# Stepwise mutation of an antibody against a DUF2283 protein

The target is a small DUF2283 domain-containing protein from Amycolatopsis. Its site spans several strands and adjoining loops, mixing charged side chains with hydrophobic ones.

Target sequence: MNYPRVRWDRSANAASIDLGESSGPRRGLPVEDGDGNVVAVLRFSPEGELVEVELLEADVQLPKIFRD

Starting antibody Fv: VH: EVQLVQSGAEVKKPGESLKISCKGSGYTFTDHWLGWVRQMPGKGLEWMGIIYPYVSKTRYSPSFQGQVTISADKSISTAYLQWSSLKASDTAMYYCARTDPFLDTLAFWGQGTLVTVSS VL: DIQMTQSPSSLSASVGDRVTITCRASQSIDEYLNWYQQKPGKAPKLLIYAASSLQSGVPSRFSGSGSGTDFTLTISSLQPEDFATYYCQQYDSNPLTFGQGTKVEVK

Modelled complex:
Amino acid sequence: MNYPRVRWDRSANAASIDLGESSGPRRGLPVEDGDGNVVAVLRFSPEGELVEVELLEADVQLPKIFRD
Amino acid sequence: EVQLVQSGAEVKKPGESLKISCKGSGYTFTDHWLGWVRQMPGKGLEWMGIIYPYVSKTRYSPSFQGQVTISADKSISTAYLQWSSLKASDTAMYYCARTDPFLDTLAFWGQGTLVTVSS
Amino acid sequence: DIQMTQSPSSLSASVGDRVTITCRASQSIDEYLNWYQQKPGKAPKLLIYAASSLQSGVPSRFSGSGSGTDFTLTISSLQPEDFATYYCQQYDSNPLTFGQGTKVEVK
Repeated sequence: MNYPRVRWDRSANAASIDLGESSGPRRGLPVEDGDGNVVAVLRFSPEGELVEVELLEADVQLPKIFRD
Repeated sequence: EVQLVQSGAEVKKPGESLKISCKGSGYTFTDHWLGWVRQMPGKGLEWMGIIYPYVSKTRYSPSFQGQVTISADKSISTAYLQWSSLKASDTAMYYCARTDPFLDTLAFWGQGTLVTVSS
Repeated sequence: DIQMTQSPSSLSASVGDRVTITCRASQSIDEYLNWYQQKPGKAPKLLIYAASSLQSGVPSRFSGSGSGTDFTLTISSLQPEDFATYYCQQYDSNPLTFGQGTKVEVK
């Protein structure tokens, strides 16, 4: 178990911060900036635990020390 | 098996609209970014843009911003590339391609859709 | 935007030849470079990712090297099925950009 874990899809300019396993289907909650752009998705287990944070603009959202 | 199956070849006239499709199967369509690549006759490959179908978030190459629309219908696992008014210079092969989150690259490609625009 | 320049634009070679294709990026892209093969009428096929990693199912006669700005694709002994066009592509940052291609033709 190596959480938290950062995964970066450079081709998509997107990243995931994995926080845990899910026992079933995850529920996604889109996060918008002040202009209405979706910039992240929070994902919750059926029990309500936050198991993943997706960053959809990784080049500005992900600190440089995680970008490799 | 991941598959991307594109709509058939199109012959159009300048000024007509067009919407071509890319249907994904063998994976959860909404979990992956899907991009479009243009190849003009006898020319190289050009990345046009990408979509995340879960929330329909798009990004365009600056060369294609405002020139085409990328969209998706997640209920039928299908992405689209659309022109409101075709030009002869839109004559090209168009590929859809999906990223691979483990390789960080466009590893899965559709078979291509040939679009011919001539008077 | 990161510009990718391939050299040569085309070359003629015989079966058995060692073929070397170069790709130069306009700024450092570390190792974030792919090589694709494309045959007429077919979609591109990924050969090499991360500059030097061989994709599954790709023959070992293909190899990639380099980092930063200068990259090389080598075919150690050209086979008849290797006559194709080869593209490099950076994925360090969006927009993704391709080299203009290198056509490898029968001599």

Every structure and binding outcome described here is computed, and none is measured. Antibody residues carry H: (heavy) or L: (light) and are numbered sequentially along each chain; target residues have no prefix. Each step mutates the incumbent, the best design so far, and only predicted improvements are carried forward.

## L:Y32E

In CDR-L1, L:Tyr32 lies against Arg10 and hydrogen-bonds to it. Can glutamate serve as that arginine's partner?

The variant is predicted to bind much more weakly, and no reliable complex emerges. An opposite charge apparently cannot replace the ring's broad contact.

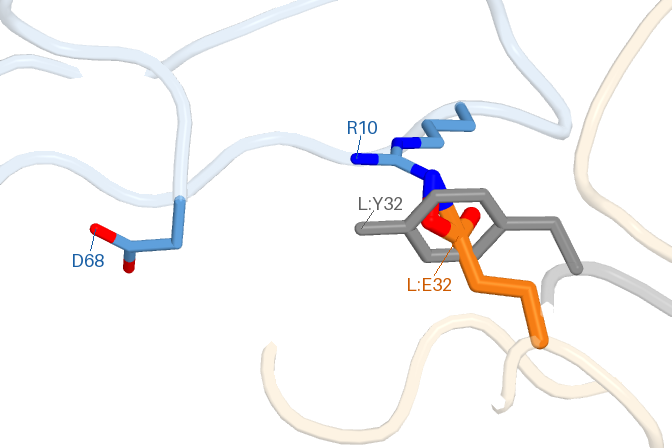
L:Y32E with Arg10 and Asp68, showing the old side chain in gray, the new in orange and target residues in blue. The close-ups each come from a single predicted structure, whose polar contacts are dashed; the text counts only contacts that most of the models share.

## H:Y52R

H:Tyr52 in CDR-H2 hydrogen-bonds to Arg43 and Glu54 while resting against Glu54 and Leu56. What does arginine do here?

It is predicted to weaken binding greatly, leaving the antibody's placement uncertain. Arginine could pair with Glu54, but it probably fits poorly and repels Arg43.

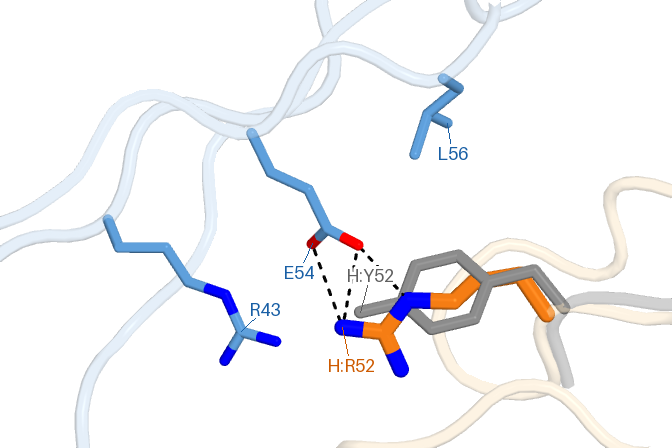
H:Y52R with Arg43, Glu54 and Leu56.

## H:Y54F/H:F102E/L:N94L

H:Tyr54 (CDR-H2) touches Gly28, Val41 and Arg43 and hydrogen-bonds to the Gly28 backbone. H:Phe102 (CDR-H3) has no consistent partner, and L:Asn94 (CDR-L3) hydrogen-bonds to the Ser11 backbone. How do phenylalanine, glutamate and leucine compare?

This design is predicted to bind more tightly and becomes the incumbent. H:Phe54 covers Gly28, Pro30 and Val41, H:Glu102 grazes Arg5, and L:Leu94 meets Ser11 and Asn13. H:Arg59 also gains a salt bridge to Glu57. Nonpolar packing may outweigh the lost hydrogen bonds, but no single mutation can be credited.

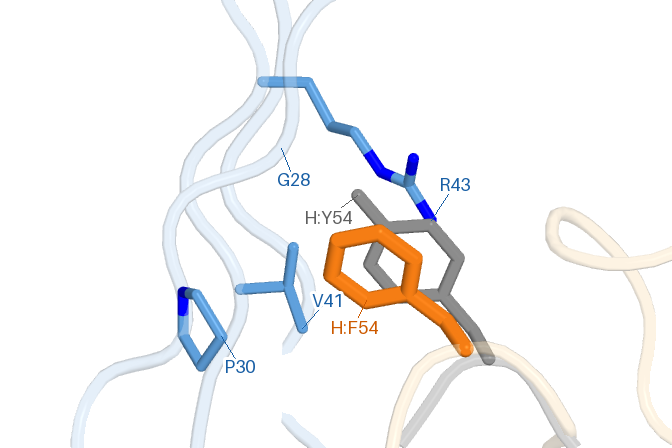
H:Y54F with Gly28, Pro30, Val41 and Arg43.

## H:T99V

In the new incumbent, H:Thr99 of CDR-H3 only brushes Asp9 and Ser11. Does replacing its hydroxyl with a methyl matter?

Predicted binding stays about the same. Valine touches these residues just as lightly, suggesting that the hydroxyl is dispensable. H:Asp104 gains packing against Arg10 and hydrogen bonds to the Arg10 and Ser11 backbone, without evident benefit.

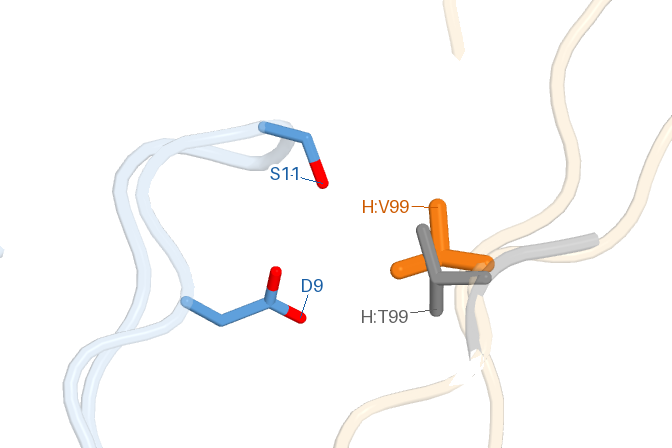
H:T99V with Asp9 and Ser11.

## H:T99H

Histidine reaches farther than H:Thr99, which skims Asp9 and Ser11. What follows from the extra reach?

The mutation is expected neither to help nor to hurt. Histidine hydrogen-bonds to Asp9 and Ser11 and presses against Ser11 and Ala12, while L:Leu94 loses Asn13. The new bonds may merely repay the cost of taking polar groups out of water.

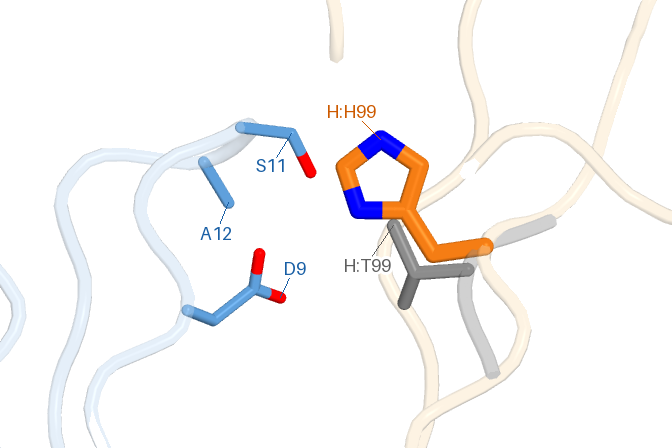
H:T99H with Asp9, Ser11 and Ala12.

## H:R59F

H:Arg59 in CDR-H2 hydrogen-bonds to the backbone of Ala12 and Leu56 and pairs with Glu57. How does phenylalanine fare?

It is predicted to weaken binding. The ring only grazes Ala12, Asn13, Leu56 and Glu57, and H:Asp31 loses its salt bridge to Arg26. Removing arginine's charge and hydrogen-bond donors is the likely cause.

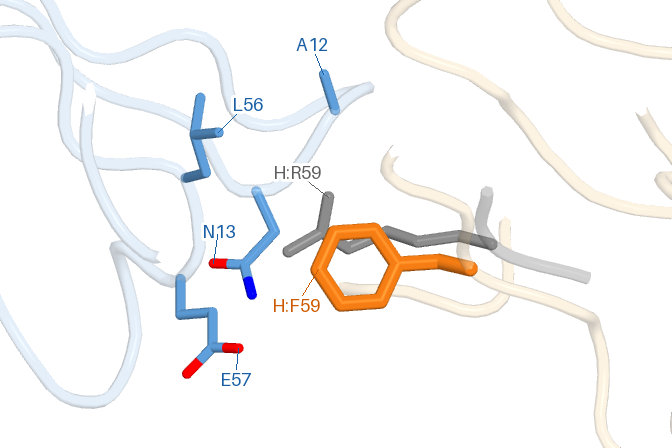
H:R59F with Ala12, Asn13, Leu56 and Glu57.

## L:L96I

L:Leu96 in CDR-L3 sits against Ser11. Does moving the side chain's branch point make a difference?

Binding is predicted to be essentially unchanged. Isoleucine keeps the Ser11 contact, although L:Leu94 loses Asn13, so either shape seems adequate.

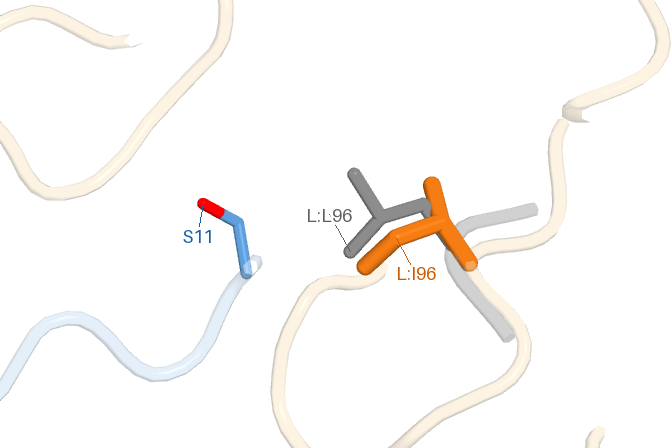
L:L96I with Ser11.

## H:Y52F/H:E102L/L:L94N

H:Tyr52 bonds to Arg43 and Glu54, H:Glu102 lightly touches Arg5, and L:Leu94 contacts Ser11 and Asn13. What happens with phenylalanine, leucine and asparagine in their places?

The combination is expected to hurt badly. H:Phe52 retains only Leu56, H:Leu102 finds no lasting partner, and L:Asn94 again bonds to the Ser11 backbone. The missing tyrosine hydroxyl is a plausible cause, though this step does not isolate it.

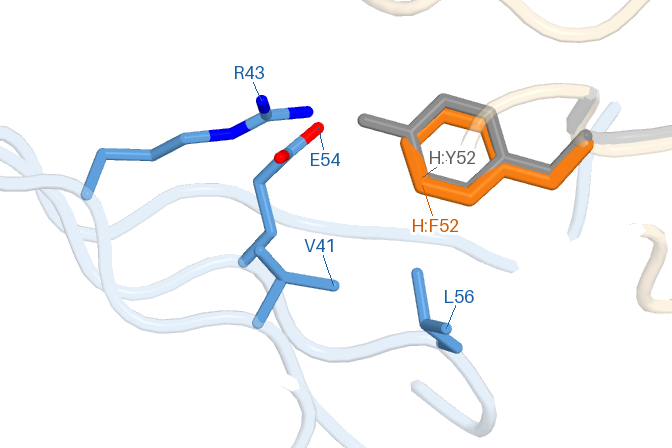
H:Y52F with Val41, Arg43, Glu54 and Leu56.

## H:T99Y

H:Thr99 makes only glancing contact with Asp9 and Ser11. What about a large aromatic side chain?

The variant is predicted to bind about as tightly as the incumbent. Tyrosine leans on Ser11, and H:Asp104 gains the same contacts as with valine. The position appears tolerant of both size and polarity.

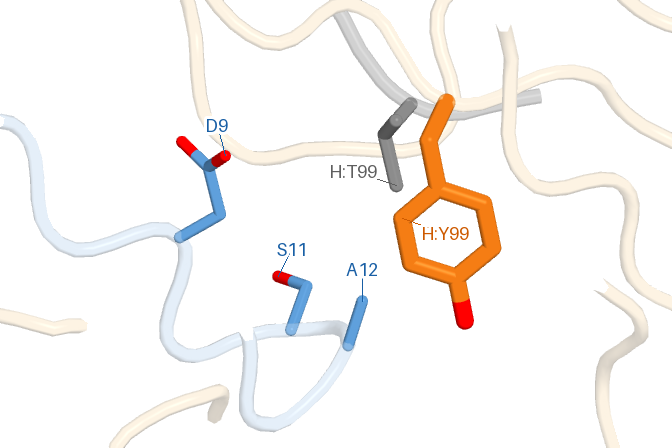
H:T99Y with Asp9, Ser11 and Ala12.

## H:K57A

H:Lys57 in CDR-H2 hydrogen-bonds to the Val38 backbone, lies along Leu56 and Glu57, and forms a salt bridge with Glu57. What does trimming it to alanine do?

The trimmed design is predicted to bind more weakly. Only a faint Leu56 contact survives, suggesting that lysine's length and charged tip are useful here.

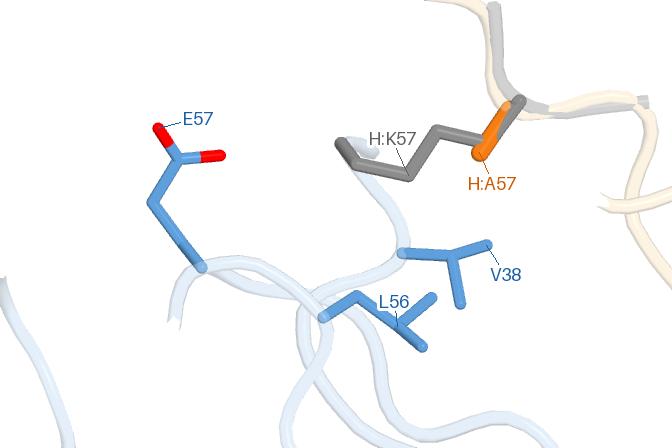
H:K57A with Val38, Leu56 and Glu57.

## H:D31N/H:Y52W/L:Y32V

H:Asp31 (CDR-H1) forms salt bridges with Arg26 and Arg43, H:Tyr52 engages Arg43, Glu54 and Leu56, and L:Tyr32 holds Arg10. What if the first is neutralized, the second enlarged and the third shortened?

Together the mutations are predicted to weaken binding sharply, and they yield no dependable pose. Each removes a group used in a polar contact with arginine, so all three may contribute.

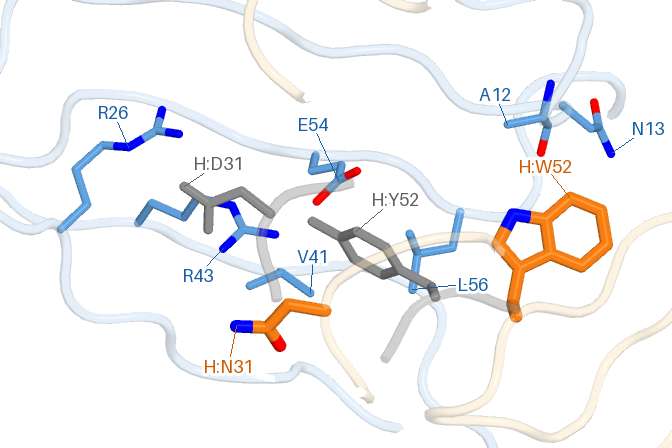
H:Y52W and H:D31N with target residues including Arg26, Arg43, Glu54 and Leu56.

## H:W33F

H:Trp33 in CDR-H1 covers Ala12 and Ala14. How does a smaller ring compare?

The swap is expected to hurt. Phenylalanine still touches both alanines, while L:Tyr91 gains contact with Ser11 and H:Lys57 stops packing against Glu57. These shifts do not clearly explain the result; tryptophan may cover the small side chains more completely.

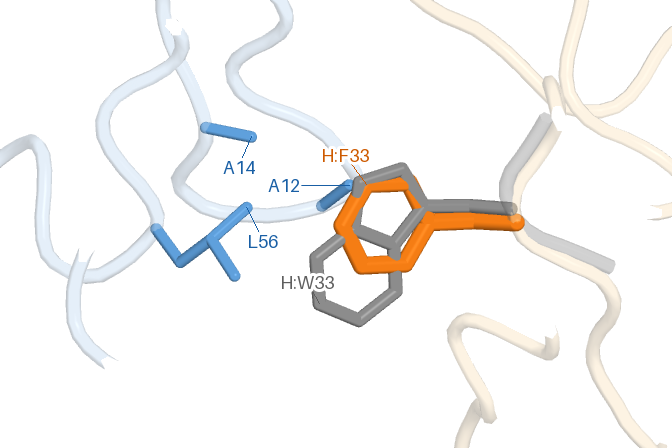
H:W33F with Ala12, Ala14 and Leu56.

## H:P101K

H:Pro101 in CDR-H3 just reaches Arg7. What comes of placing lysine there?

It is predicted to strengthen binding, and the variant becomes the incumbent. Lysine sits near the like-charged Arg26, so its own contacts do not explain the gain. The H:Thr30 backbone gains a hydrogen bond to Arg43, while packing is lost between H:Lys57 and Glu57 and between L:Leu94 and Asn13. Removing proline may let the loop settle differently.

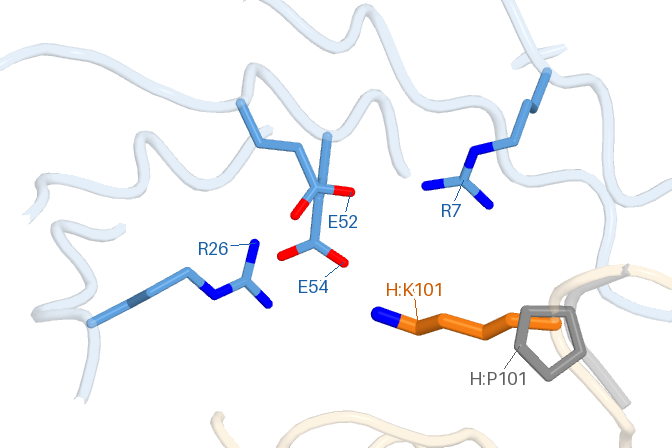
H:P101K with Arg7, Arg26, Glu52 and Glu54.

## H:F54Y/H:V55F/H:K101L

H:Phe54 rests on Gly28, Pro30 and Val41, its CDR-H2 neighbor H:Val55 touches Pro30 and Val38, and H:Lys101 lies near Arg26. How do tyrosine, phenylalanine and leucine fare together?

The design is predicted to bind far more weakly, with no trustworthy placement on the target. Since the starting design accommodates H:Tyr54, crowding by H:Phe55 is a reasonable suspect, but the effects cannot be separated.

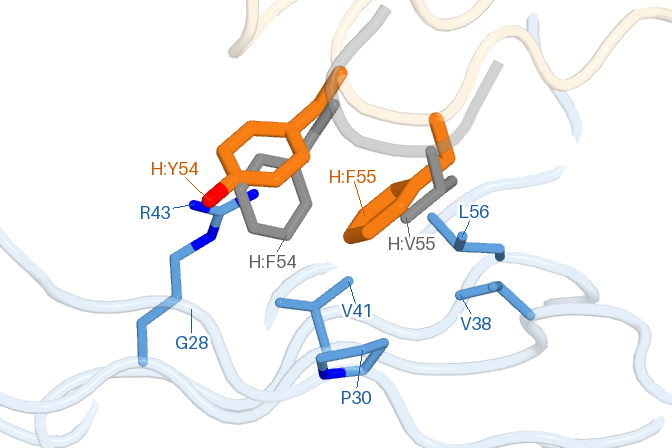
H:V55F and H:F54Y with target residues including Gly28, Pro30, Val38 and Val41.

## H:F54S/H:R59Y/L:D92W

H:Phe54 covers the Pro30 patch, H:Arg59 bonds to Ala12, Leu56 and Glu57, and L:Asp92 (CDR-L3) pairs with Arg10. What do serine, tyrosine and tryptophan bring?

They are expected to hurt considerably. H:Ser54 merely skims Arg43. H:Tyr59 hydrogen-bonds to Asn13 and the Leu56 backbone, and L:Trp92 lies against Arg10, bonding through its own backbone. The salt bridges at both positions vanish, as does one between H:Glu102 and Arg5. The new contacts probably cannot offset the lost charge pairing and hydrophobic cover.

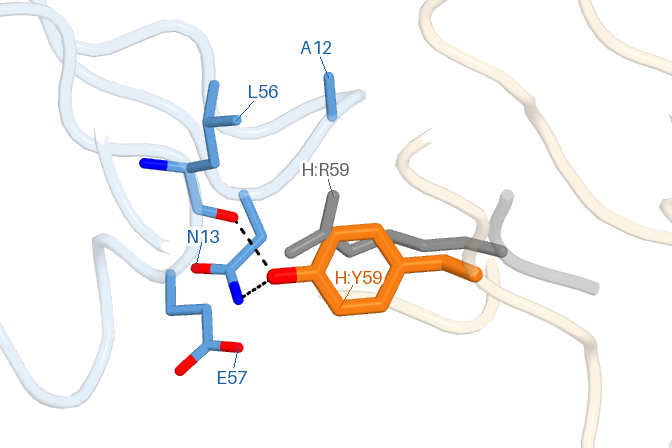
H:R59Y with Ala12, Asn13, Leu56 and Glu57.

## H:F54R

H:Phe54 contacts Gly28, Pro30 and Val41. Can arginine's long chain and flat tip do that job?

The mutation is predicted to weaken binding severely, and no convincing complex forms in the model. A positive charge likely suits neither the nonpolar patch nor nearby Arg43.

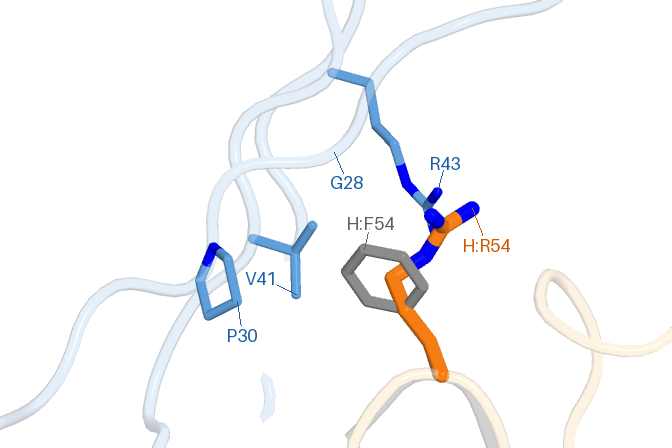
H:F54R laid onto the earlier design's pose, with Gly28, Pro30, Val41 and Arg43.

## H:T105A

H:Thr105 in CDR-H3 has no persistent contact with the target. Does alanine change anything?

The variant is predicted to bind more tightly and takes over as incumbent. Alanine also stays clear of the target, but H:Lys101 now lies against Arg7, and H:Asp104 hydrogen-bonds to the Arg10 and Ser11 backbone. An effect on loop shape is plausible, although the same H:Asp104 bonds bring no predicted gain with H:T99V or H:T99Y.

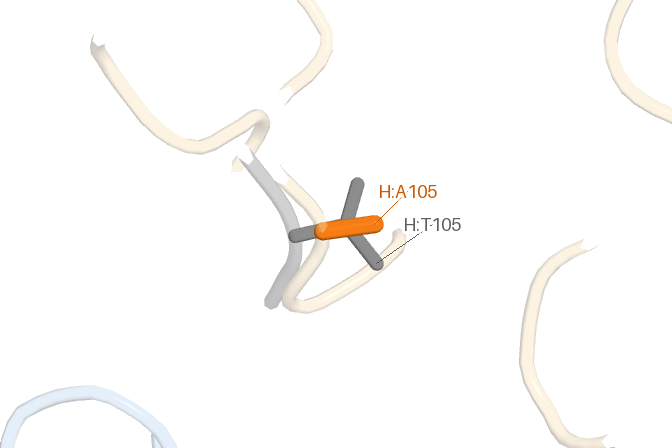
H:T105A, with no target residue close enough to draw.

## H:Y52P

H:Tyr52 still links Arg43 and Glu54 and touches Leu56. What does proline do in its place?

Proline is expected to hurt greatly, and the pose becomes uncertain. It lacks tyrosine's reach and hydroxyl and may also distort CDR-H2.

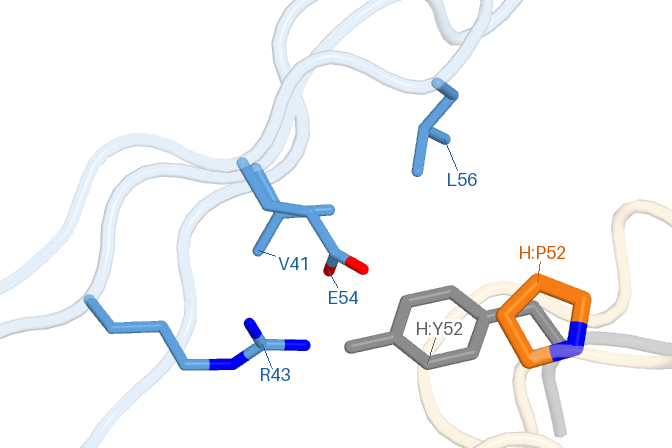
H:Y52P with Val41, Arg43, Glu54 and Leu56.

## The resulting design

The best design carries H:Y54F/H:P101K/H:F102E/H:T105A/L:N94L. It is predicted to bind much more tightly than the starting antibody, and its interface is modelled with confidence.

Final sequence: VH: EVQLVQSGAEVKKPGESLKISCKGSGYTFTDHWLGWVRQMPGKGLEWMGIIYPFVSKTRYSPSFQGQVTISADKSISTAYLQWSSLKASDTAMYYCARTDKELDALAFWGQGTLVTVSS VL: DIQMTQSPSSLSASVGDRVTITCRASQSIDEYLNWYQQKPGKAPKLLIYAASSLQSGVPSRFSGSGSGTDFTLTISSLQPEDFATYYCQQYDSLPLTFGQGTKVEVK

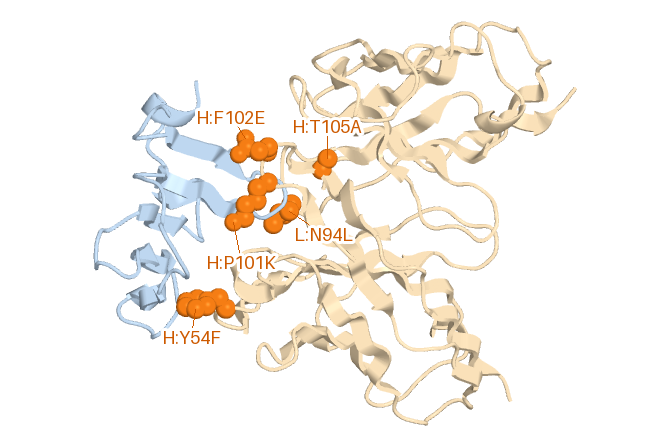
The final complex, with the target pale blue, the antibody pale orange and side chains that differ from the start as orange spheres.

## What this target wants

The predictions favor an interface built around CDR-H2. They call for tyrosine at H:52, whose hydroxyl can link Arg43 and Glu54, and for nonpolar H:Phe54 and compact H:Val55 around Pro30. Long, positive H:Lys57 and H:Arg59 reach Glu57 and the target backbone. In CDR-H1, broad H:Trp33 covers Ala12 and Ala14.

The target's arginines meet acidic H:Asp31, H:Glu102 and L:Asp92, none varied alone, and Arg10 also appears to need the aromatic L:Tyr32. Leucines at L:94 and L:96 rest against Ser11. In CDR-H3, lysine at H:101 and alanine at H:105 are favored, perhaps through loop shape, while H:99 accepts varied side chains without benefit.

The predictions argue against replacing H:Tyr52, putting arginine at H:54 or glutamate at L:32, shrinking H:Trp33, or removing the basic side chains beside Glu57. They also show that extra modelled contacts do not by themselves make a better design.